The problem this site posed was how to cover a greasy helical patch and satisfy a cluster of acidic loop residues with a single small protein. The target was a diamine N-acetyltransferase from Spirochaetaceae, and the binder was a nanobody, numbered sequentially along its chain. All structures and binding changes here were computed, not measured.

Target: MDNHIIELKEIGNENWRDVYKLEVFEEQKEFVADPGYYMCLCSYGSLWHPLAIYRDNAPIGFIMWAIDDEDNSCWLGGFLIDKNFQRKGCGRKALELIMKKLRTEKNPDSFALSYLPSNDASGLYYLLGFRETGEKEDDEIVARLKLKD

Starting nanobody: EVQLVESGGGLVQPGGSLRLSCAASGFPILFGRLAWFRQAPGKEREGVSGINVDKGSTYYADSVKGRFTISSDNAKNTVYLQMNSLRPEDTAVYYCARREYPRTSRLRENNVKYWGKGTLVTVSS

Structure prediction before any mutation:
Amino acid sequence: MDNHIIELKEIGNENWRDVYKLEVFEEQKEFVADPGYYMCLCSYGSLWHPLAIYRDNAPIGFIMWAIDDEDNSCWLGGFLIDKNFQRKGCGRKALELIMKKLRTEKNPDSFALSYLPSNDASGLYYLLGFRETGEKEDDEIVARLKLKD
Amino acid sequence: EVQLVESGGGLVQPGGSLRLSCAASGFPILFGRLAWFRQAPGKEREGVSGINVDKGSTYYADSVKGRFTISSDNAKNTVYLQMNSLRPEDTAVYYCARREYPRTSRLRENNVKYWGKGTLVTVSS
Repeated sequence: MDNHIIELKEIGNENWRDVYKLEVFEEQKEFVADPGYYMCLCSYGSLWHPLAIYRDNAPIGFIMWAIDDEDNSCWLGGFLIDKNFQRKGCGRKALELIMKKLRTEKNPDSFALSYLPSNDASGLYYLLGFRETGEKEDDEIVARLKLKD
Repeated sequence: EVQLVESGGGLVQPGGSLRLSCAASGFPILFGRLAWFRQAPGKEREGVSGINVDKGSTYYADSVKGRFTISSDNAKNTVYLQMNSLRPEDTAVYYCARREYPRTSRLRENNVKYWGKGTLVTVSS
């Protein structure tokens, strides 16, 4: 049994290098970009907002979020957990935590995300309440979690 | 400051070719989602082609598939539209656009944040 604490932290001068060093398994690199790319994407745009995922004061992952003003949905993207921390429940806890935080802070009508059909993470999203809508982004499947009727 | 500067427009006969360039500044195109739109006289502006530079994914309107090719050059921070087998109905002002929207595959105007000034392409005999 793990009594580990999962936290979300802003990324800044104190921790961006630790986030930069996070690495997924080689076979997963077709599904997610490097953390450096995502940090630059967030910095050069005004849409995506990055967060670091911590376990017991150690950075273990990354996620970013954005609001779609057309339908008041909150998109989650760039989600990755370092290879040494995968399949230990950390991803689930991190997703639950960011959704709780953003429900309070942004009051969205839904959460949304997309993934390649071959990405094993789809089962986790289904367990969290995400459902495929038939929408596509590029070759990725869109799934949504409705918060309001 | 984000800027998009189009070039390469001109007059060409039906069946001819042109290559449009969009020189970007203020951001690396690697982190951008770039597209070409066009507006013919008396028509609404429409999406022509898009590129997600980081993924290498490309998109084309049905009307230009097989004739137009979008590409990029990170070293020059530039996106290109190679237009072959041009037809009179391709006559339009062509705009380079940067999209900022979580949904990346749609060539819809409402997800464009930055527009270039446009370059005129005229296809006539």

At the outset, the binder's CDR1 lay against the target helix bearing Y37, C40, L41 and Y44. CDR2 reached target Y37 and D138, while CDR3 ran from target S46 across W48 and W75 to the acids D68, E70, D71 and E137. Each step made substitutions in the template, meaning the best design up to that point.

The modeled complex suggested that L30V+F31P, in CDR1, loosened binding relative to the template. Binder L30 had only grazed target Y37, but F31 had packed against Y37, C40, L41 and Y44. The variant could not be placed reliably. Losing the broad aromatic ring seemed the likelier cause, though the two substitutions were not separated.

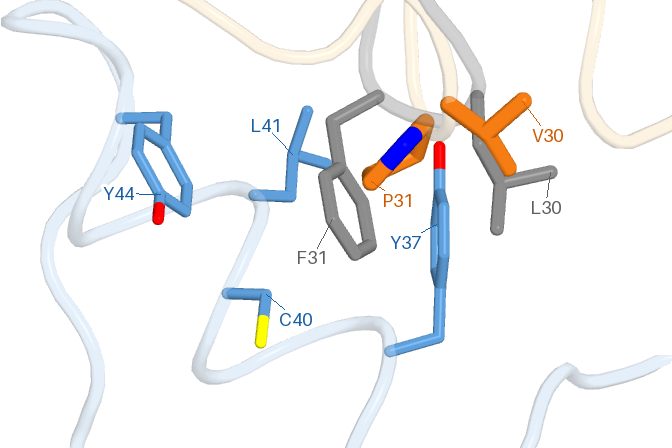
L30V+F31P laid onto the template's pose by target Y37, C40, L41 and Y44, with old side chains gray, new ones orange and target residues blue. Only one of the repeated predictions is pictured each time, with dashes for its possible hydrogen bonds; a bond that most other predictions lack is treated as absent in the text.

Following R103V, in CDR3, predicted binding was reduced. The arginine had formed salt bridges with target D68 and D71 and rested on E137, despite the like charge of target R144 nearby. The valine variant had no dependable pose, and I inferred that so short a side chain could not span this region.

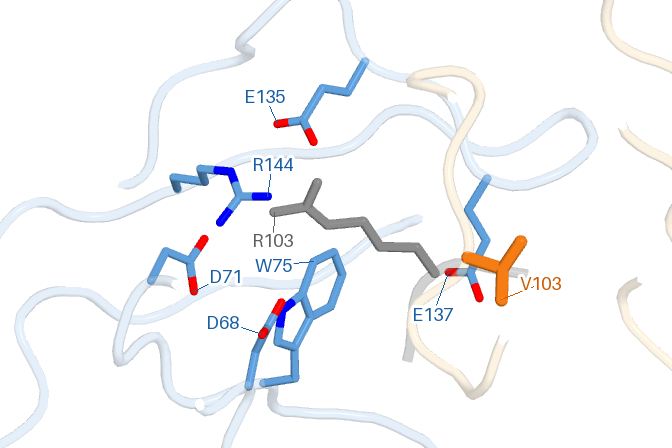
R103V near target D68, D71, W75, E135, E137 and R144.

As I read the prediction, L30I was a gain for binding, and it became the template. Isoleucine brushed target Y37 just as lightly as leucine had, so its own contacts did not explain the result. Elsewhere, binder F27 settled on target Y44, and binder K55 and S57 engaged target D138. Binder S105 let go of D138, and N110 lost its hydrogen bond to target E70.

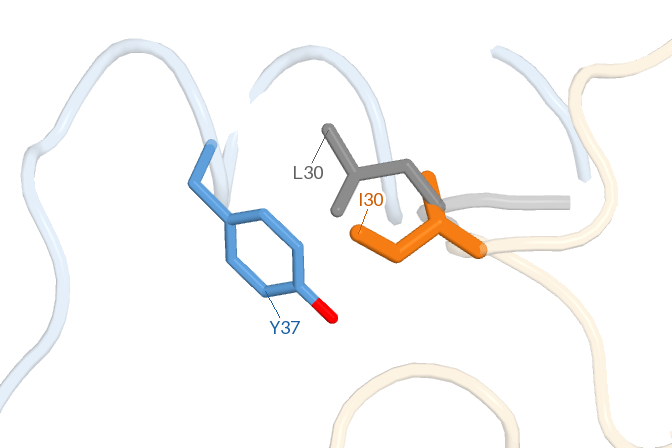
L30I beside target Y37.

The predicted affinity of the F27W+F31I variant came out far behind the template's. Both CDR1 phenylalanines had touched target Y44, with F31 also covering the neighboring helix surface, and no credible pose remained. Both replacements were hydrophobic, which suggested that shape mattered here as well as greasiness.

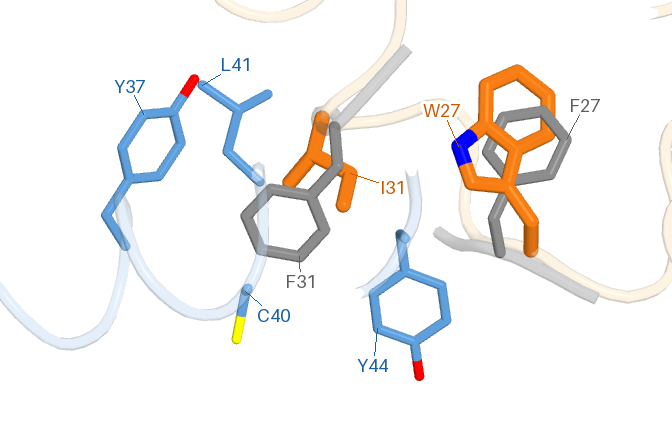
F27W+F31I at target Y37, C40, L41 and Y44.

The modeled interface after F27S+F31V was plausibly much less stable. A small polar residue and a short branched one replaced the same two rings, and again the binder found no settled position. Neither seemed large enough to cover the helix face around target Y44.

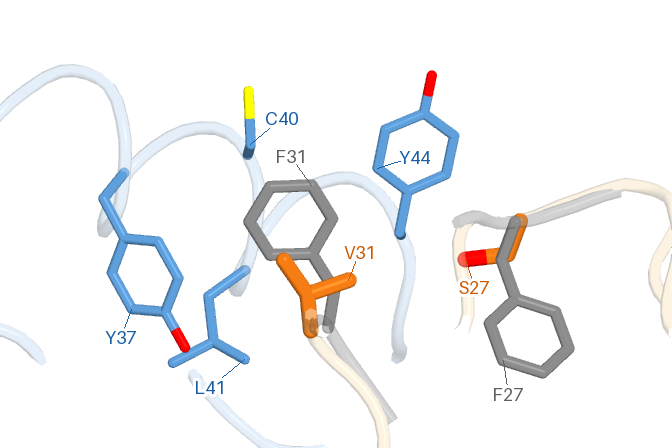
F27S+F31V laid onto the template's pose by target Y37, C40, L41 and Y44.

The model suggested that E100D, in CDR3, weakened binding. The glutamate had packed on target G45 and S46, hydrogen bonding to the S46 side chain and to the backbone of S46 and L47. Aspartate kept only the side-chain bond. With the charge unchanged, the missing methylene probably left the loop backbone out of reach. Binder F27 also left target Y44, and Y59 lost its hydrogen bond to target D138.

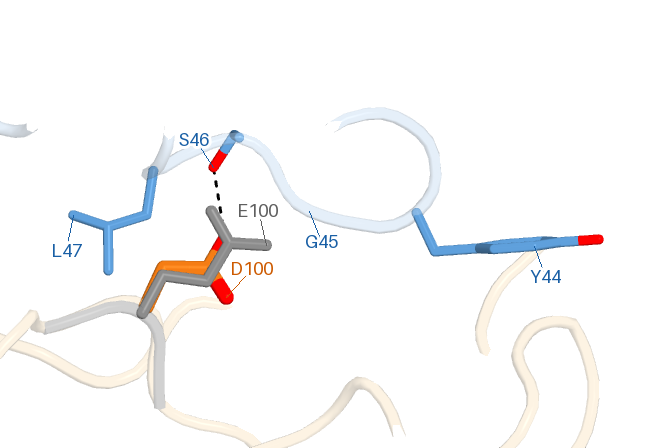
E100D against target Y44, G45, S46 and L47.

After R98I+E100N, computed binding was lower than the template's. Binder R98 had hydrogen bonded to the backbone of target Y44, which an isoleucine side chain cannot do, and I98 made no lasting contact. N100 merely leaned on target L47. Binder R103 traded its salt bridge with target E137 for ones with D68, E70 and D71, but these apparently did not make up for the lost hydrogen bonds.

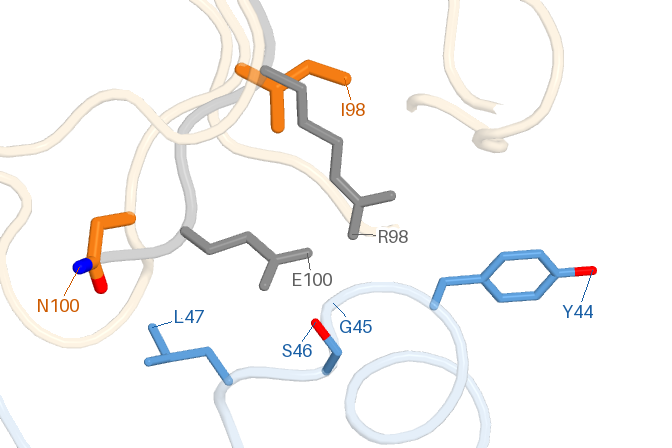
R98I+E100N against target Y44, G45, S46 and L47.

To my eye, D54Y+S57Y, in CDR2, was a predicted gain, and both tyrosines were carried forward. Binder D54 had hydrogen bonded to and packed on target Y37, whereas Y54 packed on both A33 and Y37. Binder S57 had hydrogen bonded to target D138, whereas Y57 lay across D138 and D139. The broader rings probably buried more surface, though neither could be credited alone. New hydrogen bonds also joined the binder's I30 backbone to target Y37, T104 to D138 and N111 to E70, while K55 lost its salt bridge.

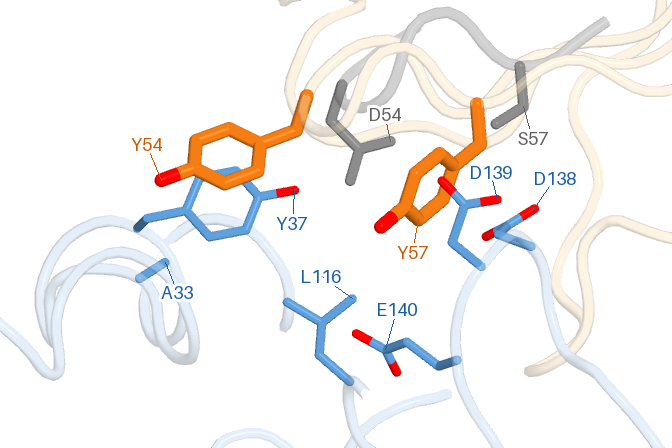
D54Y+S57Y with target A33, Y37, L116, D138, D139 and E140.

Set against this template, the F27G+N52H variant came out behind in predicted affinity. Without the ring, binder position 27 scarcely reached target Y44. In CDR2, N52 had been in faint contact with target D138, and histidine made an equally faint contact with Y37 instead. The lost packing on Y44 was the more visible cost, although histidine may have contributed.

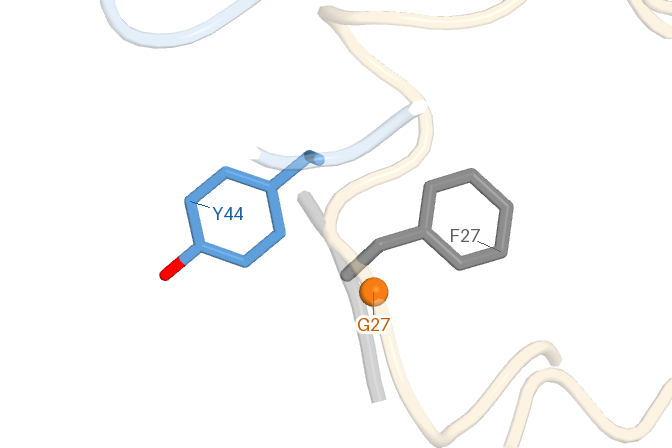
F27G beside target Y44.

With I30K+N52Y, the computed interface was plausibly far less stable, and no trustworthy pose emerged. Binder I30 had bonded to target Y37 through its backbone, and N52 had sat at the edge of D138. A charge beside the hydrophobic helix, a bulky ring crowding CDR2, or both could have been responsible.

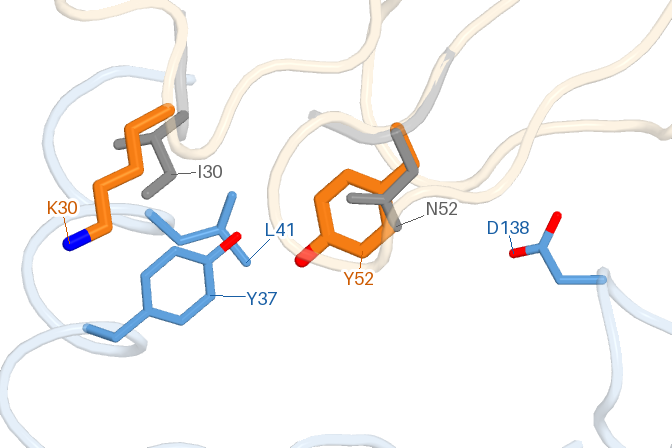
I30K+N52Y laid onto the template's pose by target Y37, L41 and D138.

The modeled complex indicated that T58A+K113R tightened binding, and the pair joined the template. Position 58, in CDR2, had no persistent target contact as either residue. In CDR3, K113 had hydrogen bonded to target S46, which arginine only skimmed. The benefit was therefore presumably indirect: binder N52 now hydrogen bonded to target D138, K55 paired with D139, and N110 regained E70.

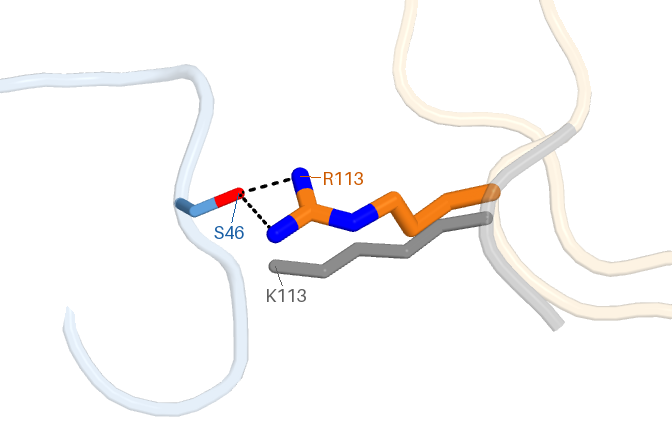
K113R beside target S46.

Following Y57S+R103V, predicted binding fell. Binder Y57 had covered target D138 and D139 and bonded to the D138 backbone, while serine hardly met D138. In this template, R103 had packed on target W75 and E137 and formed salt bridges with E135 and E137. Valine made only glancing contact with W75, K136 and E137, and binder Y101 lost its hold on target E70. Both substitutions shrank the contact surface, consistent with the earlier steps at these positions.

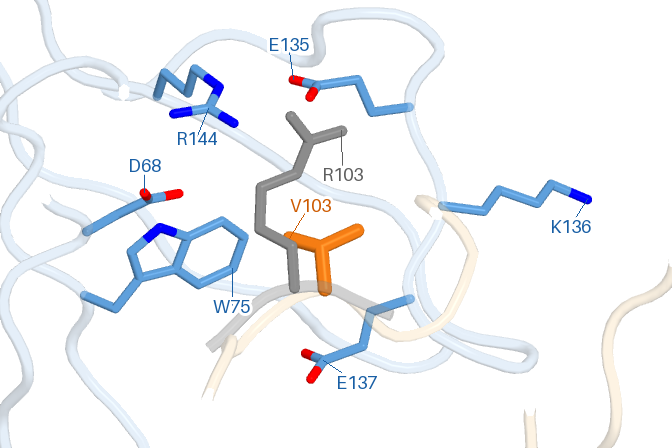
R103V among target D68, W75, E135, K136, E137 and R144.

The way I saw it, R103F+T104K was roughly a non-event for predicted binding, and the template stayed. Phenylalanine gave up the arginine's salt bridges but packed on target L47, W48, D68 and W75. Binder T104 had hydrogen bonded to target E137 and D138, whereas lysine formed salt bridges with D68 and E70, and binder Y101 lost its bonds to those two acids. Position 103 thus seemed able to do without a charge, at least with a large ring there and a lysine next door.

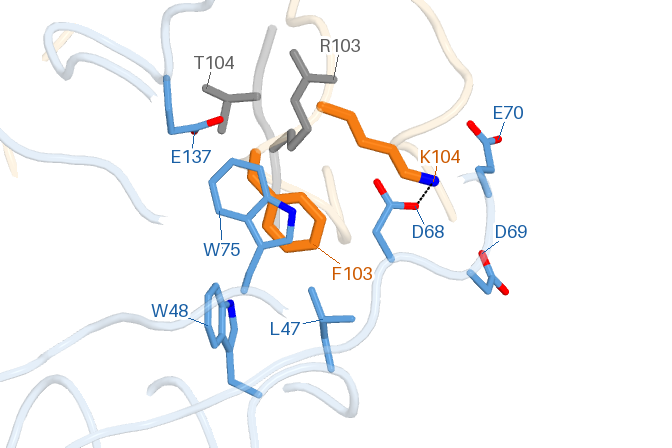
R103F+T104K among target L47, W48, D68, D69, E70, W75 and E137.

The expected affinity of the N52L+Y57E variant came out far behind, with no convincing pose. Binder N52 and Y57 had both hydrogen bonded to target D138. Leucine offered no side-chain donor, and glutamate would have brought negative charge up against D138 and D139. Either change could have unsettled CDR2.

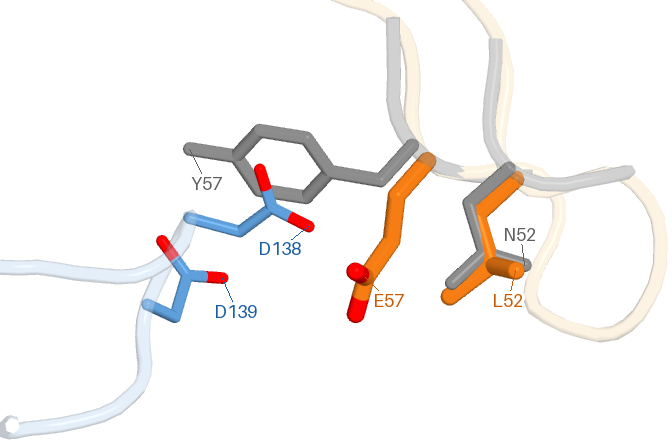
N52L+Y57E by target D138 and D139.

The modeled interface after R108Y, in CDR3, was plausibly less stable. Arginine had formed a salt bridge with target E70, while tyrosine found no steady partner, and binder N111 lost its hydrogen bond to E70 too. This acid appeared to favor a positive partner over a neutral ring.

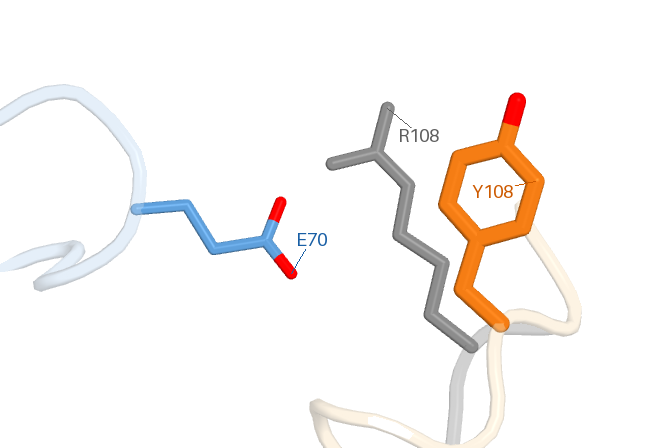
R108Y beside target E70.

The best design overall carried L30I+D54Y+S57Y+T58A+K113R. Its predicted binding was far better than that of the starting nanobody, though the modeled interface was only moderately certain.

Final nanobody: EVQLVESGGGLVQPGGSLRLSCAASGFPIIFGRLAWFRQAPGKEREGVSGINVYKGYAYYADSVKGRFTISSDNAKNTVYLQMNSLRPEDTAVYYCARREYPRTSRLRENNVRYWGKGTLVTVSS

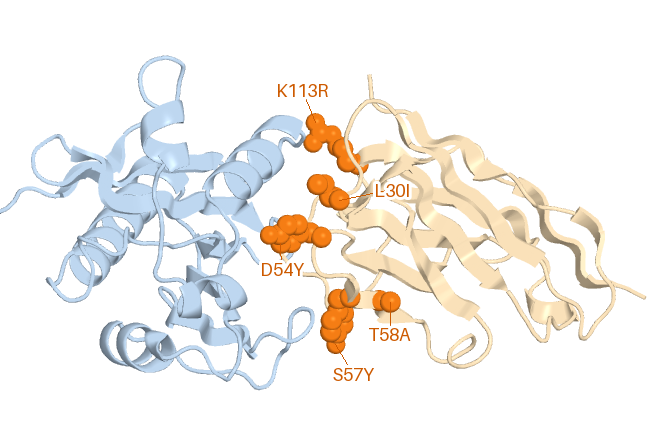
The whole final complex, with the target pale blue, the binder pale orange and the side chains that differ from the start shown as orange spheres.

On the target helix, the predictions favored phenylalanines at binder positions 27 and 31, covering Y37, C40, L41 and Y44, with isoleucine at 30. Around target A33, Y37, D138 and D139, they favored the tyrosine pair at binder 54 and 57, supported by hydrogen bonds from N52 and Y59 and by the charge of K55. The A58 and R113 pair helped without a clear direct role.

In CDR3, they favored long polar side chains, R98 and E100, that reached the target backbone from Y44 to S46. Binder P102 packed on target L47, W48 and W75, while Y101 and T104 hydrogen bonded to the surrounding acids. Position 103 was best served by a large residue, either arginine or phenylalanine accompanied by K104, and position 108 by arginine facing target E70.

Single substitutions argued against shortening E100, putting valine at 103 and trading R108 for tyrosine. Paired substitutions, where blame was less certain, argued against replacing either CDR1 ring, swapping N52 for a bulkier or nonpolar residue, placing lysine at 30 and bringing an acid up to target D138 and D139.